Design review of a minibinder against a Thiodictyon DUF1579 protein

The target was a DUF1579 domain-containing protein from Thiodictyon.

Target sequence: MLMWLAMLPVIAVAQDTASAASAVLQRFAGSWETQTRIRKEGAPAQEVLTRGEGIGQPTLDGRYVEFRTHSIPAGRSDLQVMTYDVEAGVYRQWLFDSEGYRHEAQGHWDPRGAILRWQGKTADSAFVIEDRWVSPDRLEWTLQRTDVAGRTRQRIDGTLIRRKE

Starting binder sequence: MSTDSAIARARRFIDGMRERNVINYDDAERIYRAFSDSPESRALRDLFRDYLRALEAAVFYDDDDDDFDAVLDRHLDRFADAFERYARRRR

The predicted pose of the binder on its target:
């Protein structure tokens, strides 16, 4: 009887965590309008204000969410694939874009602020992404990229607004 | 938006690009949509799209690559030259 009591809390936590993680990722499902402000540090410093569209789809029996965007009118596009790694207790993402860029990141959910925070590296940089869910229909996100010397190279601020049908 | 208004917006946009001012894609989209569907204006829209795509890539990925500045200037010159020919014919 005591062995059953010890196992039940562990099993229940694992199931709730996986269901909760799936609900977090399901927030990305649907059609979105995007707006992005990209600031490149340097001389000369540059800033671009872009817009675009995004589509999120659950796939592989809901184990993954695919999120595709493209910019308008430039047409640069990307594919982001997200999941929750139950064994590691972290979210994982892979991003691929039309210009050959790719990355991986690990993520953690903060339910108090409704923030999904990602950390990752490329060969020449480290980055942190924060996805803050202002509402079910509005995501405000940021990216900060630093080089190997710790200097900030890039800051991005973005908004996803869910499209009406 | 009228053709004259689109031409004026495009000139201001090109001037801002040469001065490395902030690039607003909402203005770019208005210019892009204002060009007619003729074969000539479709070619102009393609050059504009090529420039914006090169700029977007340069802002996202460039880590002090001098070749990116030269590529951007080349794309901008191609678009600006084509645009001025288009604008002259629309007088």
């Amino acid at each position: 009887m005591l062995m059953w009591l010890a196992m039940l809390p562990v099993i229940a936590v694992a199931q709730d965590t996986a269901s909760a993680a799936s609900a977090v990722l399901q927030r990305f499902a649907g059609s979105w309008e995007t707006q992005t402000r990209i600031r490149k540090e340097g001389a000369p410093a540059q800033e671009v204000l872009t817009r675009g569209e995004g589509i999120g789809q659950p796939t592989l029996d809901g184990r993954y969410v695919e999120f595709r965007t493209h910019s308008i009118p430039a047409g640069r596009s990307d594919l982001q694939v997200m999941t929750y790694d139950v064994e590691a207790g972290v979210y994982r993402q892979w991003l691929f874009d039309s210009e050959g860029y790719r990355h991986e990141a690990q993520g953690h959910w903060d339910p108090r602020g409704a923030i999904l925070r990602w950390q990752g590296k490329t060969a020449d940089s480290a980055f942190v992404i924060e996805d803050r869910w202002v509402s079910p229909d509005r995501l405000e996100w940021t990216l900060q990229r630093t080089d190997v010397a710790g200097r900030t190279r890039q800051r991005i601020d973005g908004t996803l607004i869910r499209r009406k049908e | 938006m009228s053709t004259d208004s689109a031409i004026a917006r495009a000139r201001r946009f090109i001037d801002g690009m040469r001065e490395r001012n902030v690039i607003n894609y909402d203005d770019a989209e208005r210019i892009y949509r204002a060009f007619s569907d003729s074969p000539e204006s479709r070619a102009l829209r393609d050059l504009f799209r090529d420039y914006l795509r090169a700029l977007e890539a340069a802002v996202f990925y460039d880590d002090d690559d001098d070749d990116f500045d030269a590529v951007l200037d080349r794309h901008l010159d191609r678009f600006a030259d084509a645009f001025e020919r288009y604008a002259r014919r629309r007088r």

All structures and binding outcomes described here were computed predictions rather than measurements.

The first candidate put valine in place of Ala57 and leucine in place of Phe60, both in the binder's third helix, and the modelled interface improved. Alanine had only grazed the target's Glu99, whereas the larger valine rested against it. Leucine gave up the target's Ile156 but kept Ile38, Arg76 and a backbone hydrogen bond to Gln154. Either mutation could have supplied the gain, and both were carried forward as the running best.

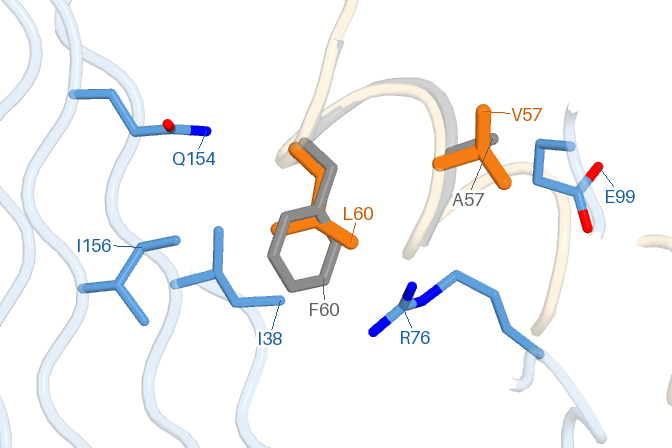
Valine in place of Ala57 and leucine in place of Phe60 near the target's Ile38, Arg76, Glu99, Gln154 and Ile156, with old side chains gray, new ones orange and target residues blue. Here and below, any dashes link polar atoms that lie close in one sampled model; the text counts only contacts that most of the models share.

With methionine in place of Leu52, in the same helix, predicted binding was essentially unchanged. Leucine lay against the target's Pro73, and the longer methionine reached Ala74 too, although contacts with the target's Lys40, Glu47 and Asp97 lapsed elsewhere. This small nonpolar patch seemed to accept either side chain, and leucine stayed.

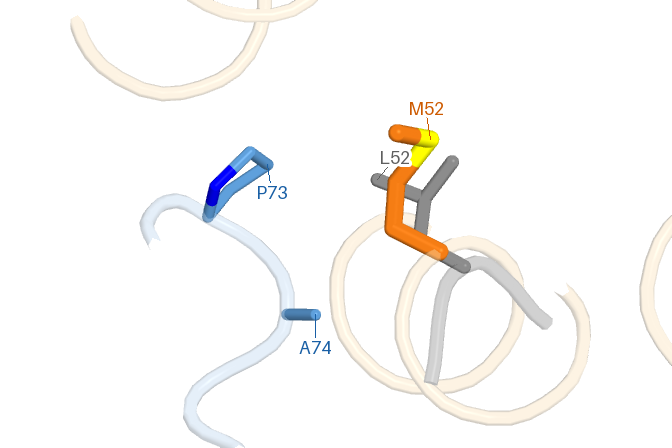
Methionine in place of Leu52, beside the target's Pro73 and Ala74.

Next came valine in place of Tyr25, valine in place of Leu55 and glutamate in place of Phe68, which together left predicted binding about the same. In the second helix, Val25 kept the target's Leu49 and traded Thr50 for Arg51. The shorter Val55 nearly lost the target's Val48, while Glu68, in the fourth helix, formed a salt bridge to the target's Lys40 where phenylalanine had lacked a consistent partner. Gains and losses may have cancelled, and none of these mutations was kept.

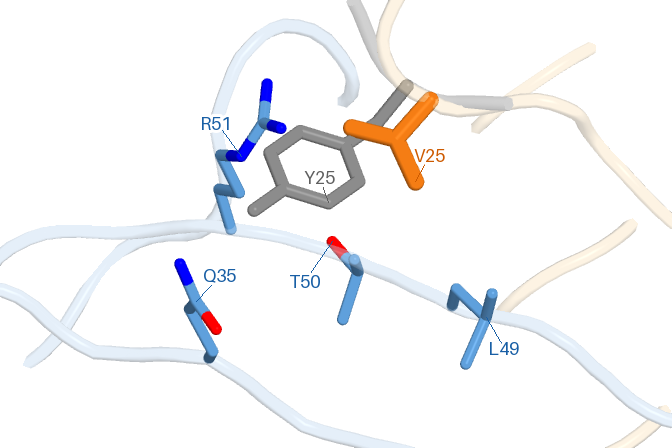
Valine in place of Tyr25, with the target's Gln35, Leu49, Thr50 and Arg51.

Arginine in place of Glu56, in the third helix, sharply reduced predicted binding. Glutamate had hydrogen-bonded to the target's Ser71 and formed a salt bridge with its Arg76. With arginine, the binder could not be placed reliably at all. Setting a bulky positive side chain against Arg76 probably turned an attraction into a repulsion, and the mutation was dropped.

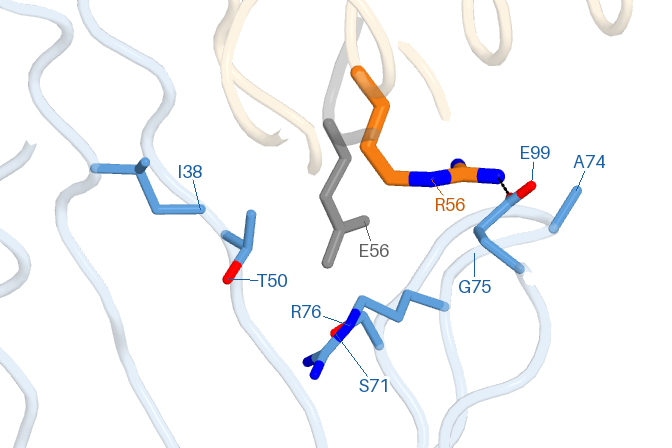
Arginine in place of Glu56, among the target's Ile38, Thr50, Ser71, Ala74, Gly75, Arg76 and Glu99.

The modelled interface improved with methionine in place of Asp62, in the loop after the third helix. Both residues made the same backbone hydrogen bond to the target's Lys40, and elsewhere contacts were only lost, so the contacts did not explain the gain. Met62 joined the running best.

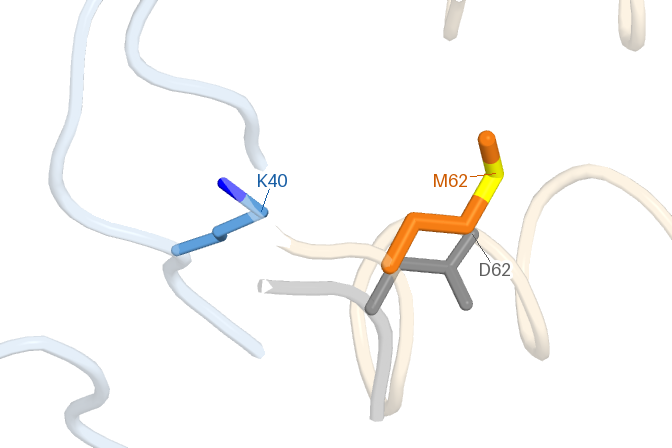
Methionine in place of Asp62, beside the target's Lys40.

Isoleucine in place of Phe68 made no appreciable difference to predicted binding. Phenylalanine by now leaned on the target's Gln46, and isoleucine touched Lys40 instead. One hydrophobic side chain apparently served about as well as the other beside these target loop residues, and Phe68 was retained.

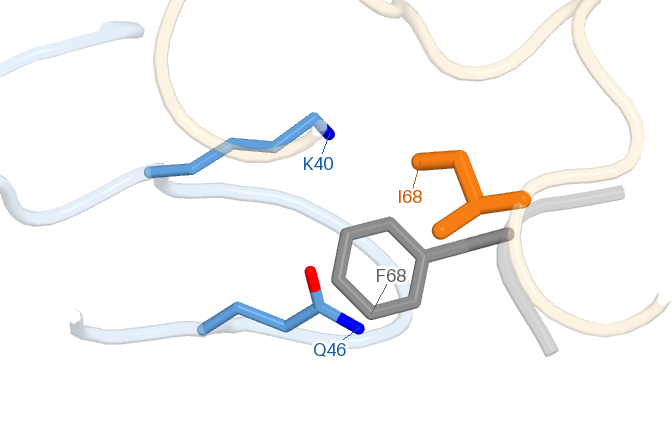
Isoleucine in place of Phe68, with the target's Lys40 and Gln46.

When a candidate combined alanine in place of Leu52 with glutamate in place of Arg53, the modelled interface deteriorated greatly. Alanine kept the target's Ala74 but fell short of Pro73. Arginine had offered a hydrogen bond to the target's Ser98 and a salt bridge to Glu99; glutamate lost both and set its negative charge beside Glu99. Repulsion and lost packing were both plausible causes, and the pair was discarded without either being tested alone.

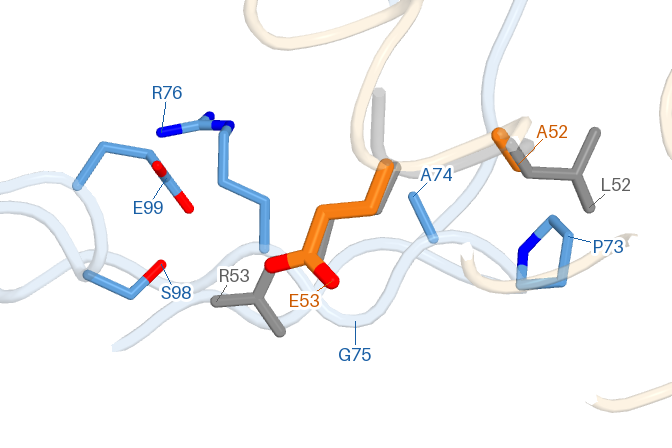
Alanine in place of Leu52 and glutamate in place of Arg53, near the target's Pro73, Ala74, Arg76, Ser98 and Glu99.

Methionine in place of Glu29, serine in place of Arg49 and methionine in place of Phe79 together improved predicted binding by a large margin. In the second helix, Met29 exchanged a salt bridge with the target's Arg51 for nonpolar contact with Ile72. In the third, arginine had lain against the target's Ala74, whereas the small serine hydrogen-bonded to the backbone of Pro73. Neither residue at position 79, in the fourth helix, consistently met the target. The binder's Asn21 also gained backbone pairing with the target's Glu47. A closer fit around the target's Pro73 loop may have been responsible, but no single mutation could be credited. All three entered the running best.

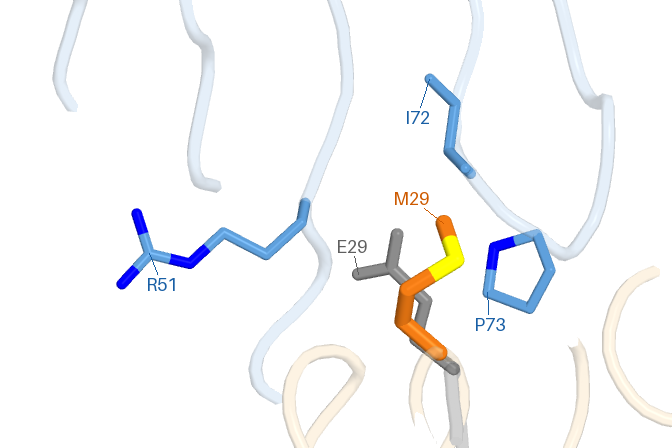
Methionine in place of Glu29, with the target's Arg51, Ile72 and Pro73.

On this background, valine in place of Tyr25 with glutamate in place of Phe68 greatly reduced predicted binding. Tyrosine now stretched across the target from Leu49, Thr50 and Arg51 to Ile72, Pro73 and Ala74, while valine reached only Leu49 and Thr50. Phenylalanine had settled against the target's Ile38, Arg39, Lys40 and Gln46, and glutamate offered just the Lys40 salt bridge. Both rings had acquired broader roles since these mutations were first tried, which may explain the new cost. Neither mutation was adopted.

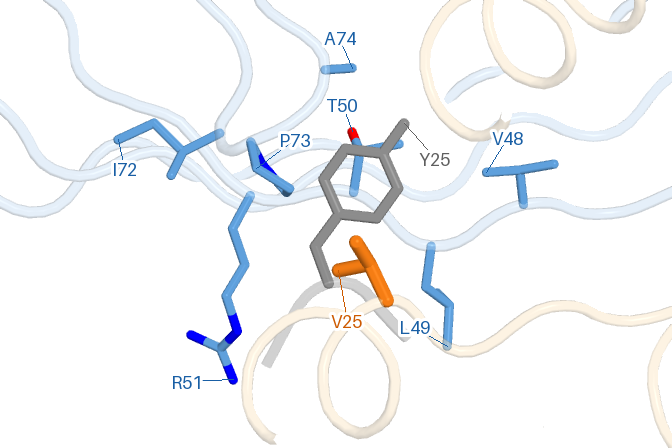
Valine in place of Tyr25, with the target's Val48 to Arg51 and Ile72 to Ala74.

Predicted binding was also reduced by alanine in place of Val59, in the third helix. Alanine kept valine's contact with the target's Ile38 and even added Val48 and a backbone hydrogen bond to Gln154. However, the binder's Tyr61 lost its hydrogen bond to the target's Arg76, and the binder's Phe68 left Ile38. Valine's bulk may have held these neighbours in position, and it stayed.

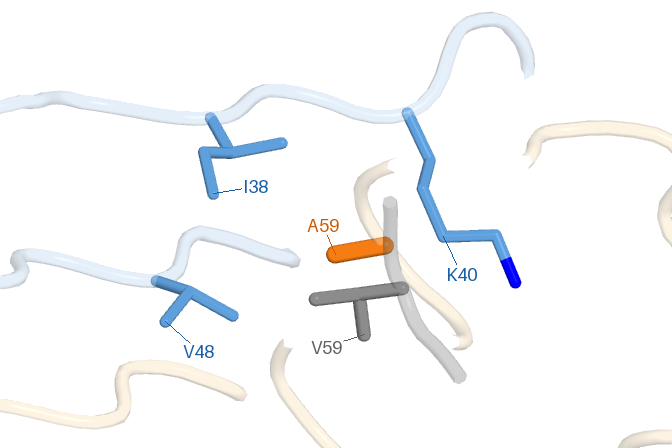
Alanine in place of Val59, with the target's Ile38, Lys40 and Val48.

With tyrosine in place of Ile23, in the binder's short strand, the modelled interface deteriorated. Isoleucine had rested on the target's Val48 while its backbone paired with the backbone of Glu47 and Leu49. Tyrosine only brushed that strand, and the binder's Asn21 and Val22 lost contacts there as well. Isoleucine's branched side chain favors strand geometry, and the larger ring probably disturbed the pairing. Ile23 was kept.

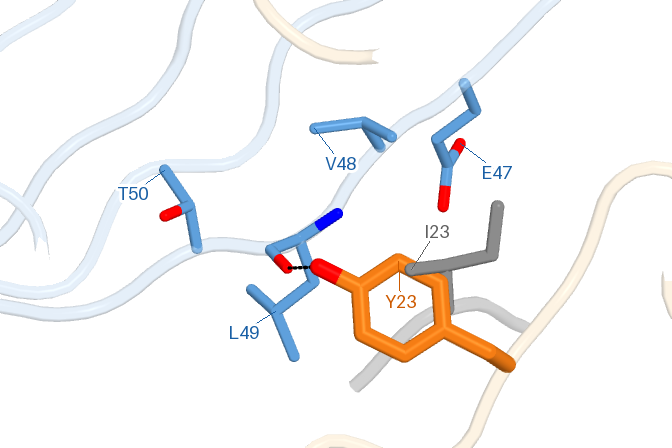
Tyrosine in place of Ile23, along the target's Glu47, Val48, Leu49 and Thr50.

Valine in place of Tyr25, this time alone, caused a large reduction in predicted binding. Valine still touched the target's Leu49, Thr50 and Arg51, but lost Ile72 through Ala74 and the backbone hydrogen bond to Leu49. The salt bridge from the binder's Glu56 to the target's Arg76 also disappeared. This isolated the tyrosine's importance in the running best, probably as a bridge between the target's strand and loop, and it was retained.

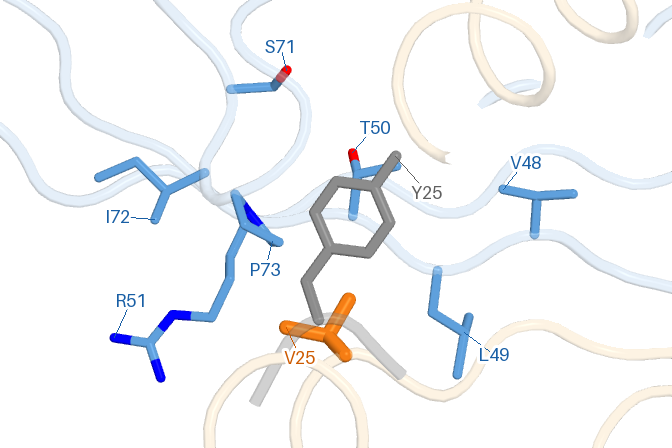
Valine in place of Tyr25, with the target's Val48 to Arg51 and Ser71 to Pro73.

Another candidate joined valine in place of Tyr25 with methionine in place of Leu52 and glutamate in place of Asp67, and the modelled interface deteriorated severely. Valine again missed the target's Pro73 loop, while methionine reproduced leucine's contacts with Pro73 and Ala74. In the binder's loop, Glu67 lost aspartate's faint contact with the target's Lys40. Losing the tyrosine was probably enough to explain the result, and the running best stood.

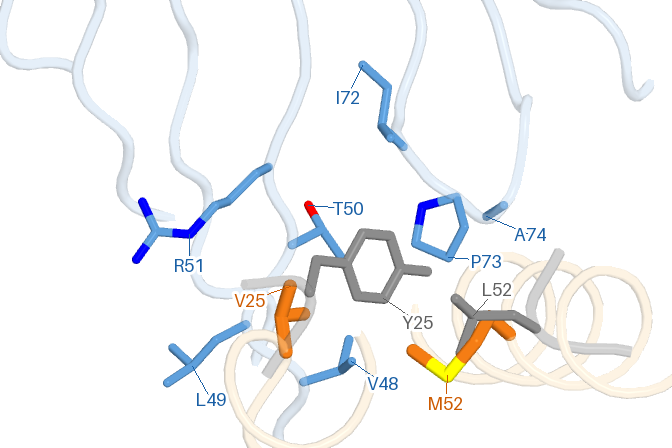
Valine in place of Tyr25 and methionine in place of Leu52, with the target's Val48 to Arg51 and Ile72 to Ala74.

Histidine in place of Tyr32, in the second helix, left predicted binding effectively unchanged. Both rings lay against the target's Pro73, suggesting that a flat face mattered more than the tyrosine hydroxyl. The mutation was not carried forward.

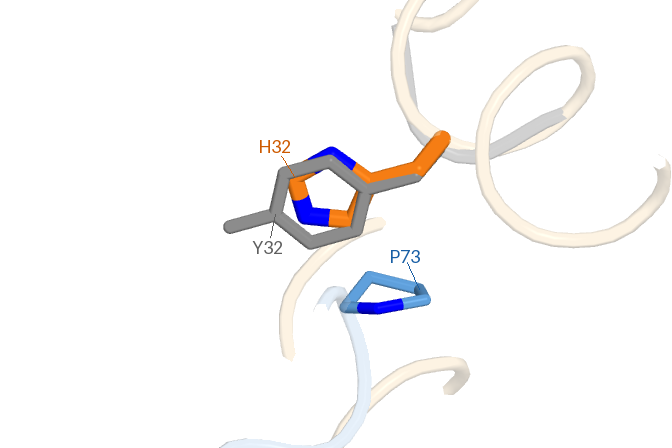
Histidine in place of Tyr32, beside the target's Pro73.

Histidine in place of Phe48 together with alanine in place of Val59, both in the third helix, reduced predicted binding steeply. Phenylalanine had only skimmed the target's Pro73, and histidine had no lasting partner. Alanine made the same contacts as before, but the binder's Ala28 and Met29 came away from the target's Pro73 and Ile72, and its Tyr25 lost the backbone bond to Leu49. The loss exceeded that from alanine alone, hinting that Phe48 supported the second helix from within the binder. Both mutations were dropped.

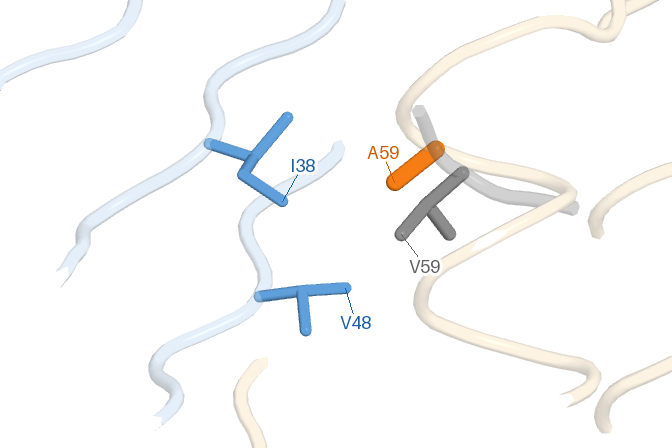
Alanine in place of Val59, with the target's Ile38 and Val48.

The best design overall was the eighth candidate, carrying Met29, Ser49, Val57, Leu60, Met62 and Met79. Its modelled interface was confidently placed and greatly improved over the start.

Final binder sequence: MSTDSAIARARRFIDGMRERNVINYDDAMRIYRAFSDSPESRALRDLFSDYLRALEVAVLYMDDDDDFDAVLDRHLDRMADAFERYARRRR

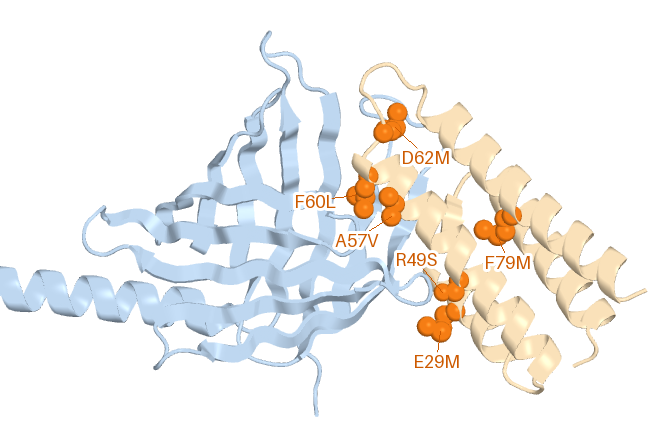
The whole final complex, with the target pale blue, the binder pale orange and side chains that differ from the start as orange spheres.

Taken together, the predictions favored a binder that paired its backbone with the target's Glu47 to Leu49, using isoleucine at binder position 23, and spanned from there to the target's Pro73 loop with a large ring, Tyr25. Around that loop, the favored binder had methionine at 29, a ring at 32, serine at 49 and leucine or methionine at 52, although Met29 and Ser49 were only tested jointly. The target's Ile38 was met by the binder's hydrophobic Val59, Leu60 and Phe68. The charged patch called for complementary partners: an acid at binder position 56 for the target's Arg76 and, less certainly, a base at 53 for its Glu99. The predictions argued against reversing those charges, shrinking Val59, putting tyrosine at 23, shrinking Tyr25 once it reached across that loop and, tentatively, making Phe48 polar.